Researcher: The target is a DUF3793 family protein from Ruminococcus: MSETKEFERELALHTAPAMLGAKPANLLTMEGNSRTISENVARFNKKAAQKGLHIKELRRIGNRTLMLLYNERLLNKRLCEEEVRKMFCGFGYGACKDCPQYLEKLCDRMDESGDFPHEIGLFLGYPVGDIKGFIANKGQNCLLCGYWKVYSDAEGARRTFKRYNNCTKYMVDCLAHGKDIYSALRIS

The starting design is a 68-residue minibinder: MEERIREVARRLGLSRDYVFELERLARRFGDAVESLVRTVEQEVRENGSIGFEDFLRFLFAFDAAVER

Predicted structure:
């Protein structure tokens, strides 16, 4: 399988909800040469810009690159939510004025600590109450665990998890029928 | 190590995506992957399952540890 085909398959498997507008962003990792990964990212960003989709490389350790695929409109809407803004200020994002500045700050935070910043869930669209529950319980005793650890409204979370799973199934099925990622997204 | 991963996957009900990644790491790093497998086991024991983004967090921490 070509490196481009492998890249597209990883997007379909791990970032379909964000690509199809169901959540603001998804994480993925890729092993491989950094130049090759950056070329695939640049190609995706050029072609998918018409749908407001972008990939930001967050961090590289050894041969693995961590990336965020985000829906610009949904992420901007998320960043404007009052409770989300209050939480971001608590993590040191108070000076950030737009999505690119938030993402650069996230990269800086990852480089400084070496750990996954707790605020990553804000970018990924997790309910604020569940993020607070995660922090307060140190990640333990959730009601349900799926795309995130749920501390309240298990039924709503189950509906969301099903919606995300359906996004992945759609994208994987499209690739299985010979479409590339761009055709599946209706990008011409 | 691959047999260990398959047994853990069966017992815990891990999705094929997680098994694929663990097997990829085991082929490269051998028994060093045991620490990651134990971390996944503990997470499922404590929470009943493991989400993909939590799995990536553990994977990233493993990569940082083996880089050193």
């Amino acid at each position: 399988m070509s490196e481009t085909k492998e890249f597209e398959r990883e997007l379909a498997l791990h970032t379909a909800p964000a690509m199809l507008g169901a959540k603001p962003a998804n994480l993925l990792t890729m092993e491989g040469n950094s130049r090759t990964i950056s070329e695939n990212v640049a190609r995706f960003n050029k072609k998918a810009a018409q749908k407001g989709l972008h990939i930001k490389e967050l961090r590289r350790i050894g041969n693995r690159t961590l990336m965020l695929l985000y829906n610009e409109r949904l992420l901007n809407k998320r960043l404007c939510e009052e409770e989300v803004r209050k939480m971001f200020c608590g993590f040191g994002y108070g000076a950030c004025k737009d999505c690119p500045q938030y993402l650069e700050k996230l990269c800086d935070r990852m480089d400084e600590s070496g750990d996954f910043p707790h605020e990553i869930g804000l970018f990924l669209g997790y309910p604020v109450g569940d993020i607070k529950g995660f922090i307060a319980n140190k990640g333990q005793n959730c009601l349900l665990c799926g795309y995130w650890k749920v501390y309240s409204d298990a039924e709503g979370a189950r509906r969301t998890f099903k919606r995300y799973n359906n996004c992945t199934k759609y994208m994987v099925d499209c690739l299985a029928h010979g479409k590339d990622i761009y055709s599946a997204l209706r990008i011409s | 190590m691959e047999e260990r991963i398959r047994e853990v996957a069966r017992r815990l009900g891990l999705s094929r995506d997680y098994v694929f990644e663990l097997e990829r790491l085991a082929r490269r790093f051998g028994d060093a992957v045991e620490s990651l497998v134990r971390t996944v086991e503990q997470e499922v024991r404590e929470n009943g399952s493991i989400g993909f983004e939590d799995f990536l967090r553990f994977l990233f921490a493993f990569d940082a540890a083996v880089e050193r």

How does it sit?

Modeller: Every structure and outcome here is computed, and none comes from a binding experiment. The binder's helix 4 supplies most of the interface. Glu53 hydrogen-bonds to target Tyr126, Leu56 rests on target Leu27 and Thr29, Phe60 meets a patch including target Ile61, Leu66 and Phe116, and Asp63 forms a salt bridge with target Arg64. Helices 2 and 3 add further salt bridges.

Researcher: What does R24P+E43F+D63A do?

Modeller: Predicted affinity falls. The swaps remove salt bridges to target Glu31, Lys149 and Arg64, respectively, one from each of those helices. Losing them probably hurts, but no reliable pose emerges and their effects cannot be separated.

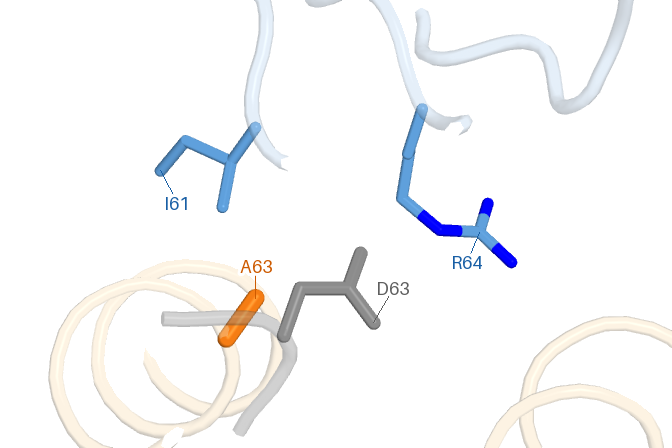
D63A beside target Ile61 and Arg64, with the old side chain gray, the new one orange and target residues blue. Throughout, dashed lines are the polar contacts of just the one model drawn; the text goes by what most predictions agree on, which may be fewer bonds.

Researcher: And L56W+D63R, both in helix 4?

Modeller: It lowers predicted affinity. The pose is uncertain, but tryptophan may crowd target Leu27 and Thr29, while arginine would put a positive charge where aspartate pairs with target Arg64.

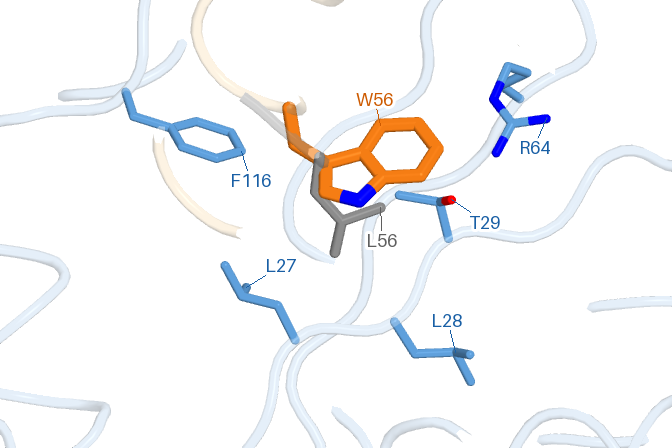
L56W with target Leu27, Thr29 and Phe116.

Researcher: What about L25A, in helix 2?

Modeller: Predicted affinity falls, and the candidate cannot be placed with confidence. Binder Leu25 only grazes target Glu31 and Arg64, so its contacts hardly explain the loss.

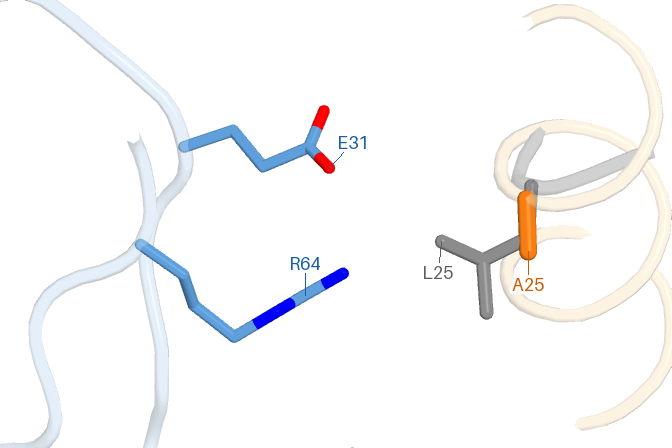
L25A laid onto the earlier pose, near target Glu31 and Arg64.

Researcher: How does E53D+F60A fare?

Modeller: Its predicted affinity falls, with no dependable pose. The shorter aspartate may not reach target Tyr126, and alanine cannot cover the largely hydrophobic patch under binder Phe60. Either could be responsible.

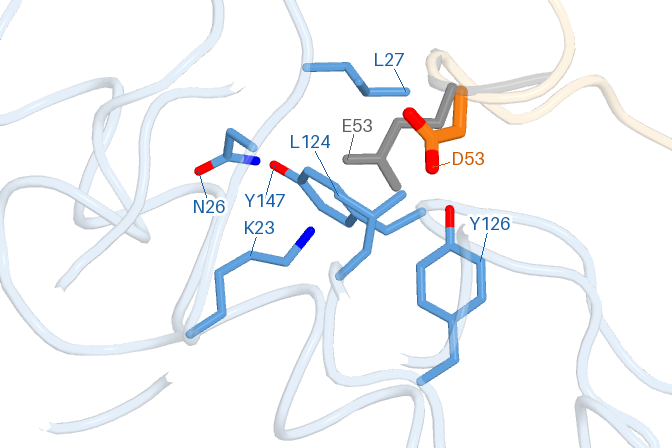
E53D overlaid on the earlier pose, with target Lys23, Leu124 and Tyr126.

Researcher: And F52N+L56I?

Modeller: Predicted affinity holds about level, so the start remains the incumbent. Binder Asn52 trades packing against target His14 for a hydrogen bond to it. Ile56, still hydrophobic, keeps target Leu27 and Thr29 and also reaches target Phe116.

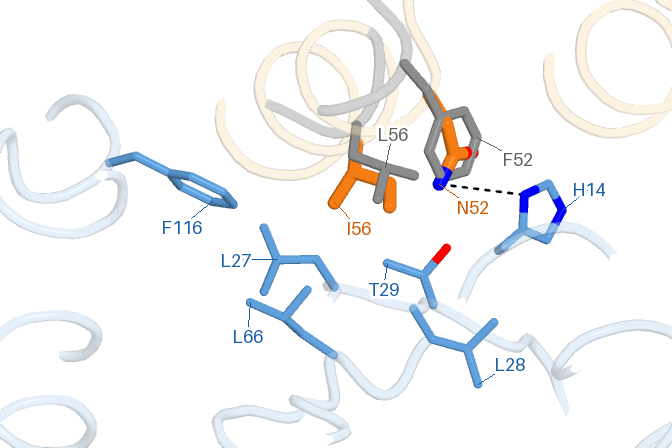
F52N+L56I with target His14, Leu27, Thr29 and Phe116.

Researcher: What about S49F, in the loop before helix 4?

Modeller: Predicted affinity is essentially unchanged, and the swap is not kept. Serine's hydrogen bond to the backbone of target Cys145 gives way to packing on target Cys145 and Gly146, while binder Asn47 leaves target Cys142. These changes may cancel.

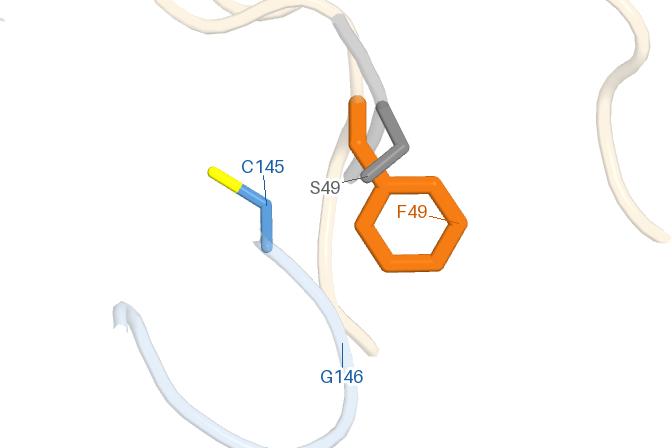
S49F beside target Cys145 and Gly146.

Researcher: And G51Y, in the same loop?

Modeller: Predicted affinity falls. Glycine just brushes target Cys145 and Gly146, and the candidate has no clear placement. Tyrosine may be too bulky, or the loop may need glycine's flexibility.

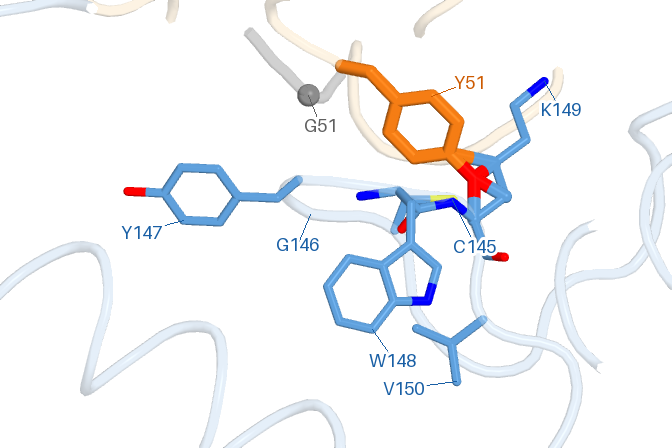
G51Y with the target stretch from Cys145 to Val150.

Researcher: What does D17S do in helix 2?

Modeller: Predicted affinity rises, making this the incumbent. Aspartate lies against target His14, whereas serine only skims it, and binder Phe60 loses target Arg59. Contacts don't explain the gain, though a small neutral group may be cheaper to shield from water than a charge.

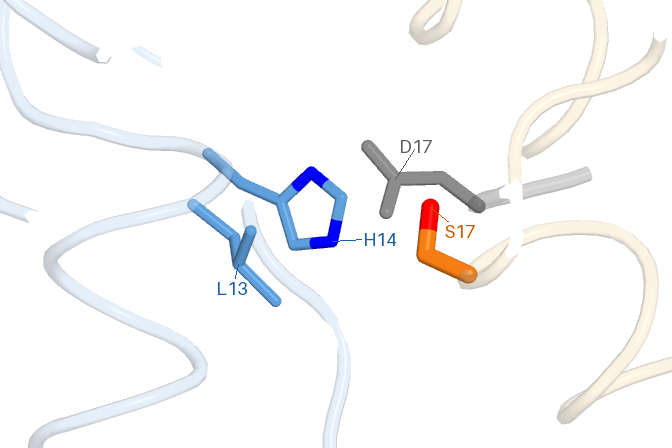
D17S near target Leu13 and His14.

Researcher: From there, S17A+D54L?

Modeller: Predicted affinity falls sharply, leaving no trustworthy pose. Alanine removes a hydroxyl near target His14, and leucine removes a salt bridge from helix 4 to target Lys149. The bridge seems the likelier cost, but neither swap is isolated.

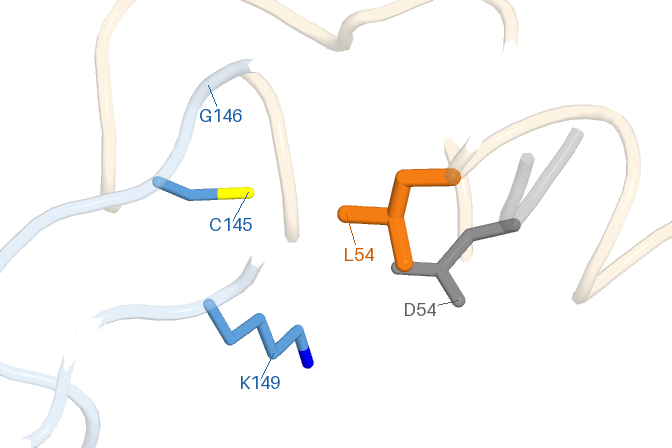
D54L with target Cys145, Gly146 and Lys149.

Researcher: How about S49T+L56A?

Modeller: This raises predicted affinity, and both swaps carry forward. Binder Thr49 packs against target Cys145 in place of serine's hydrogen bond. Ala56 gives up most of leucine's contact with target Leu27, Thr29 and Phe116, but binder Phe52 now reaches target Leu27, perhaps compensating.

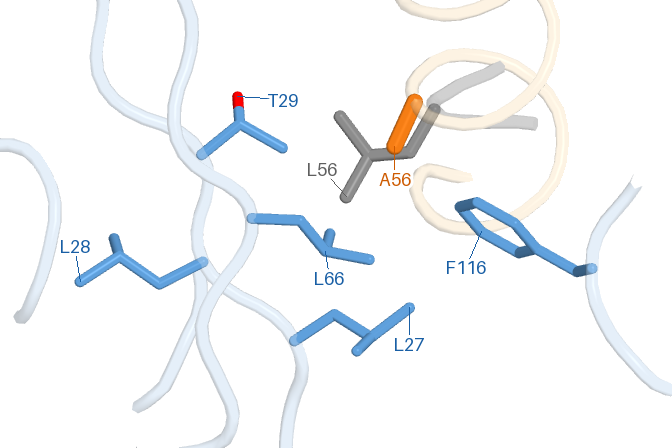
L56A with target Leu27, Thr29 and Phe116.

Researcher: And F20R+A56L+F60H?

Modeller: Predicted affinity rises, and the candidate becomes the incumbent. Binder Leu56 regains target Leu27, Thr29 and Phe116 as Phe52 in the binder leaves Leu27. His60, a smaller, more polar ring, keeps target Arg64 and Leu66 and exchanges target Thr29, Ile61 and Thr65 for Phe116. Binder position 20, in helix 2, has no stable contact before or after. No single swap can take the credit.

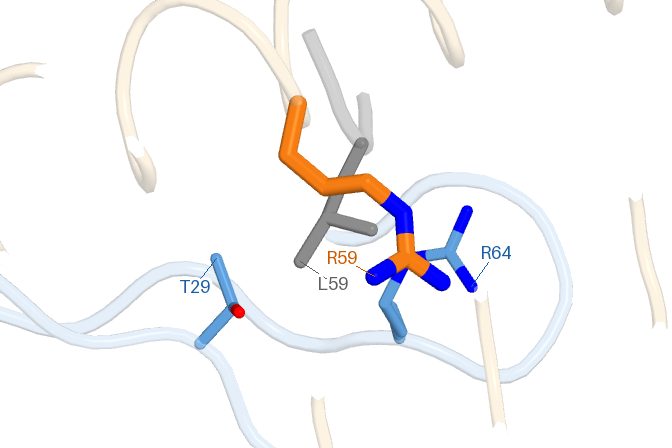
L59R beside target Thr29 and Arg64.

Researcher: That skips a candidate. What of L25A+L59R, which comes before it and is made from the S49T+L56A incumbent?

Modeller: Predicted affinity falls steeply against that incumbent, and the pose is unresolved. Binder Leu59, in helix 4, leans on target Arg64, so arginine may bring repulsion. Trimming Leu25 near target Glu31 and Arg64 may contribute. Neither swap is kept, and it is F20R+A56L+F60H that carries forward.

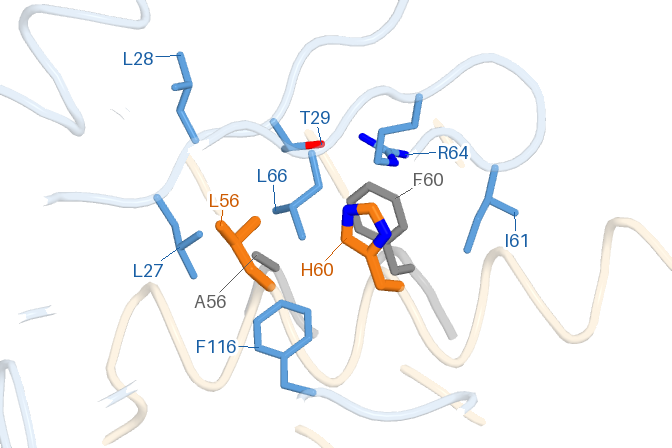
A56L+F60H with target Leu27, Thr29, Leu66 and Phe116.

Researcher: From that incumbent, what does F29Y+A61K do?

Modeller: Predicted affinity rises, and both swaps are kept. In helix 4, Ala61 scarcely reaches target Gly114, while Lys61 lies against target Asp115, plausibly helped by opposite charges. Binder His60 gains target Met110, and binder Arg28 loses its bridge to target Glu31. Position 29, in helix 2, makes no lasting contact but could act indirectly.

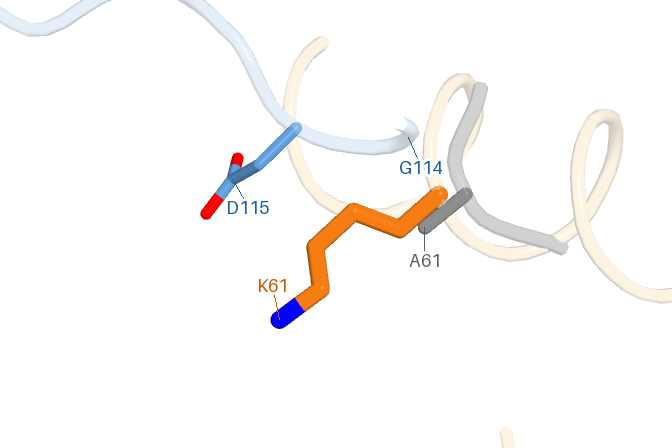
A61K beside target Gly114 and Asp115.

Researcher: And N47I+T49F?

Modeller: There is a large fall in predicted affinity, with no convincing pose. Binder Asn47, in helix 3, and Thr49 both touch target Cys145. Phe49 is tolerated in the starting design, so the trouble may be isoleucine, the pairing or the changed background.

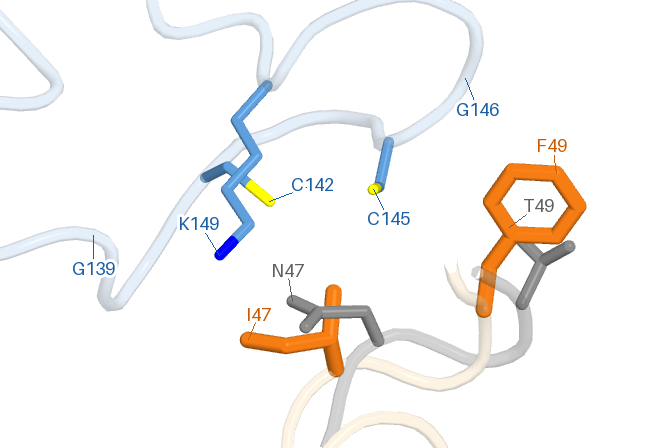
N47I+T49F with target Cys142, Cys145 and Lys149.

Researcher: What about L59R+H60F?

Modeller: Predicted affinity falls a long way, although binder Arg24 and Arg28 gain bridges to target Glu31. The new arginine still touches target Arg64 but brings like charges together. Phenylalanine keeps much of histidine's packing but loses its hydrogen bond to target Arg59 and its contact with target Met110. Both swaps plausibly cost something.

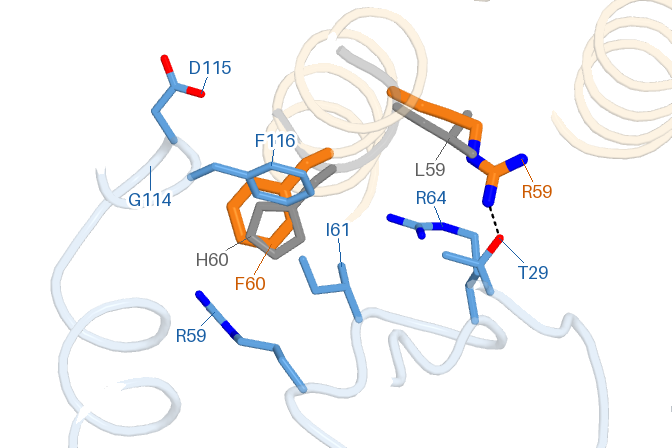
L59R+H60F with target Arg59, Ile61, Arg64 and Phe116.

Researcher: How does S17N+N47L+K61R fare?

Modeller: Its predicted affinity falls heavily. Binder Asn17 touches target His14 without the hydrogen bond serine makes in the incumbent. Leu47 keeps target Cys145 and adds target Lys149, Arg61 bridges to target Asp115, and binder Arg28 bridges to target Glu31. These apparent gains don't explain the result; losing serine's bond or the polar Asn47 may outweigh them.

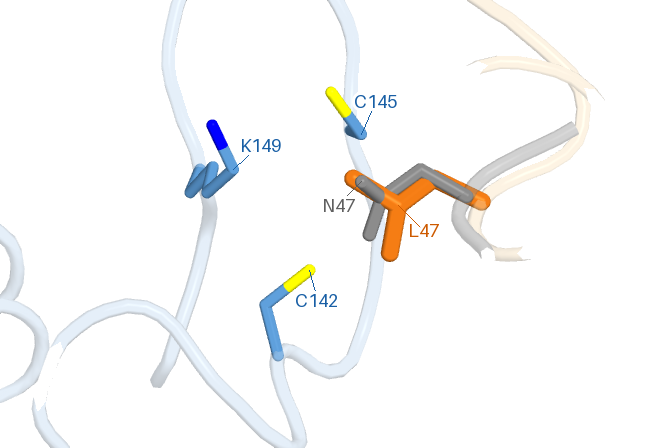
N47L with target Cys142, Cys145 and Lys149.

Researcher: And L25A on this incumbent?

Modeller: Predicted affinity rises, and the swap is kept. Alanine loses leucine's faint contact with target Glu31 and still grazes target Arg64. Binder Arg24 now bridges to target Glu31, binder Glu21 no longer sits near that like charge, and binder Glu53 hydrogen-bonds to target Asn26, though Leu56 loses target Phe116. Helix 2 may settle differently here, since the same swap hurts the starting design.

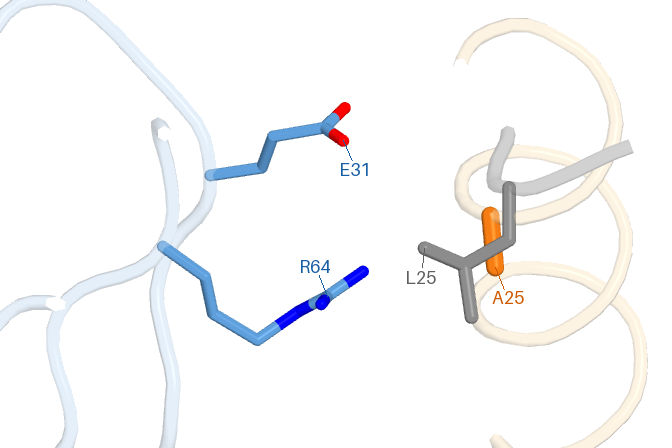
L25A near target Glu31 and Arg64.

Researcher: Which design is best overall?

Modeller: That candidate, with predicted affinity far above the start and a confidently modelled interface. It carries D17S+F20R+L25A+F29Y+S49T+F60H+A61K.

Its sequence is: MEERIREVARRLGLSRSYVRELERAARRYGDAVESLVRTVEQEVRENGTIGFEDFLRFLHKFDAAVER

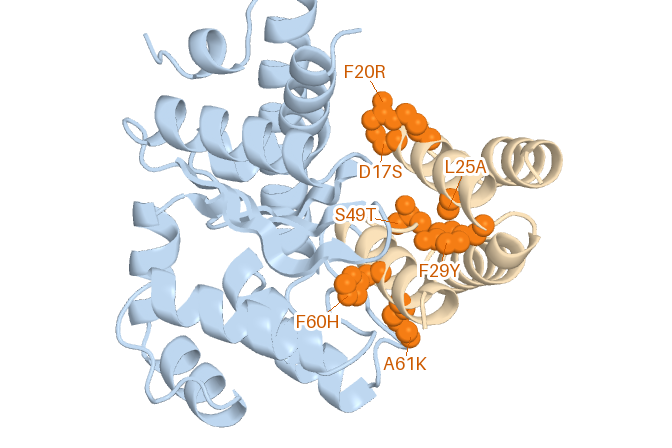
The final complex, with the target pale blue, the binder pale orange and side chains that differ from the start as orange spheres.

Researcher: What does this target want from a binder?

Modeller: The predictions favor a helix 4 that combines packing with well-placed polar groups. Glu53 reaches target Lys23, Asn26 and Tyr126, and His60 packs on target Ile61, Met110 and Phe116 while hydrogen-bonding to target Arg59. Leu56 covers target Leu27 to Thr29, though isoleucine and alanine are tolerated in combination. Leu59 and Asp63 suit target Arg64, while Arg57 and Lys61 pair with target Asp115.

Around that helix, they favor a small Ser17 at target His14, Arg20 and Arg24 facing target glutamates, acidic residues near target Lys149, and polar Asn47 and Thr49 at target Cys145. They disfavor tyrosine at binder position 51 and, on evidence from combined swaps, positive charge beside target Arg64, hydrophobic residues at binder position 47, stripped salt bridges, and shortening Glu53 while removing the ring at 60. Binder Ala25 is favored only in a suitable background.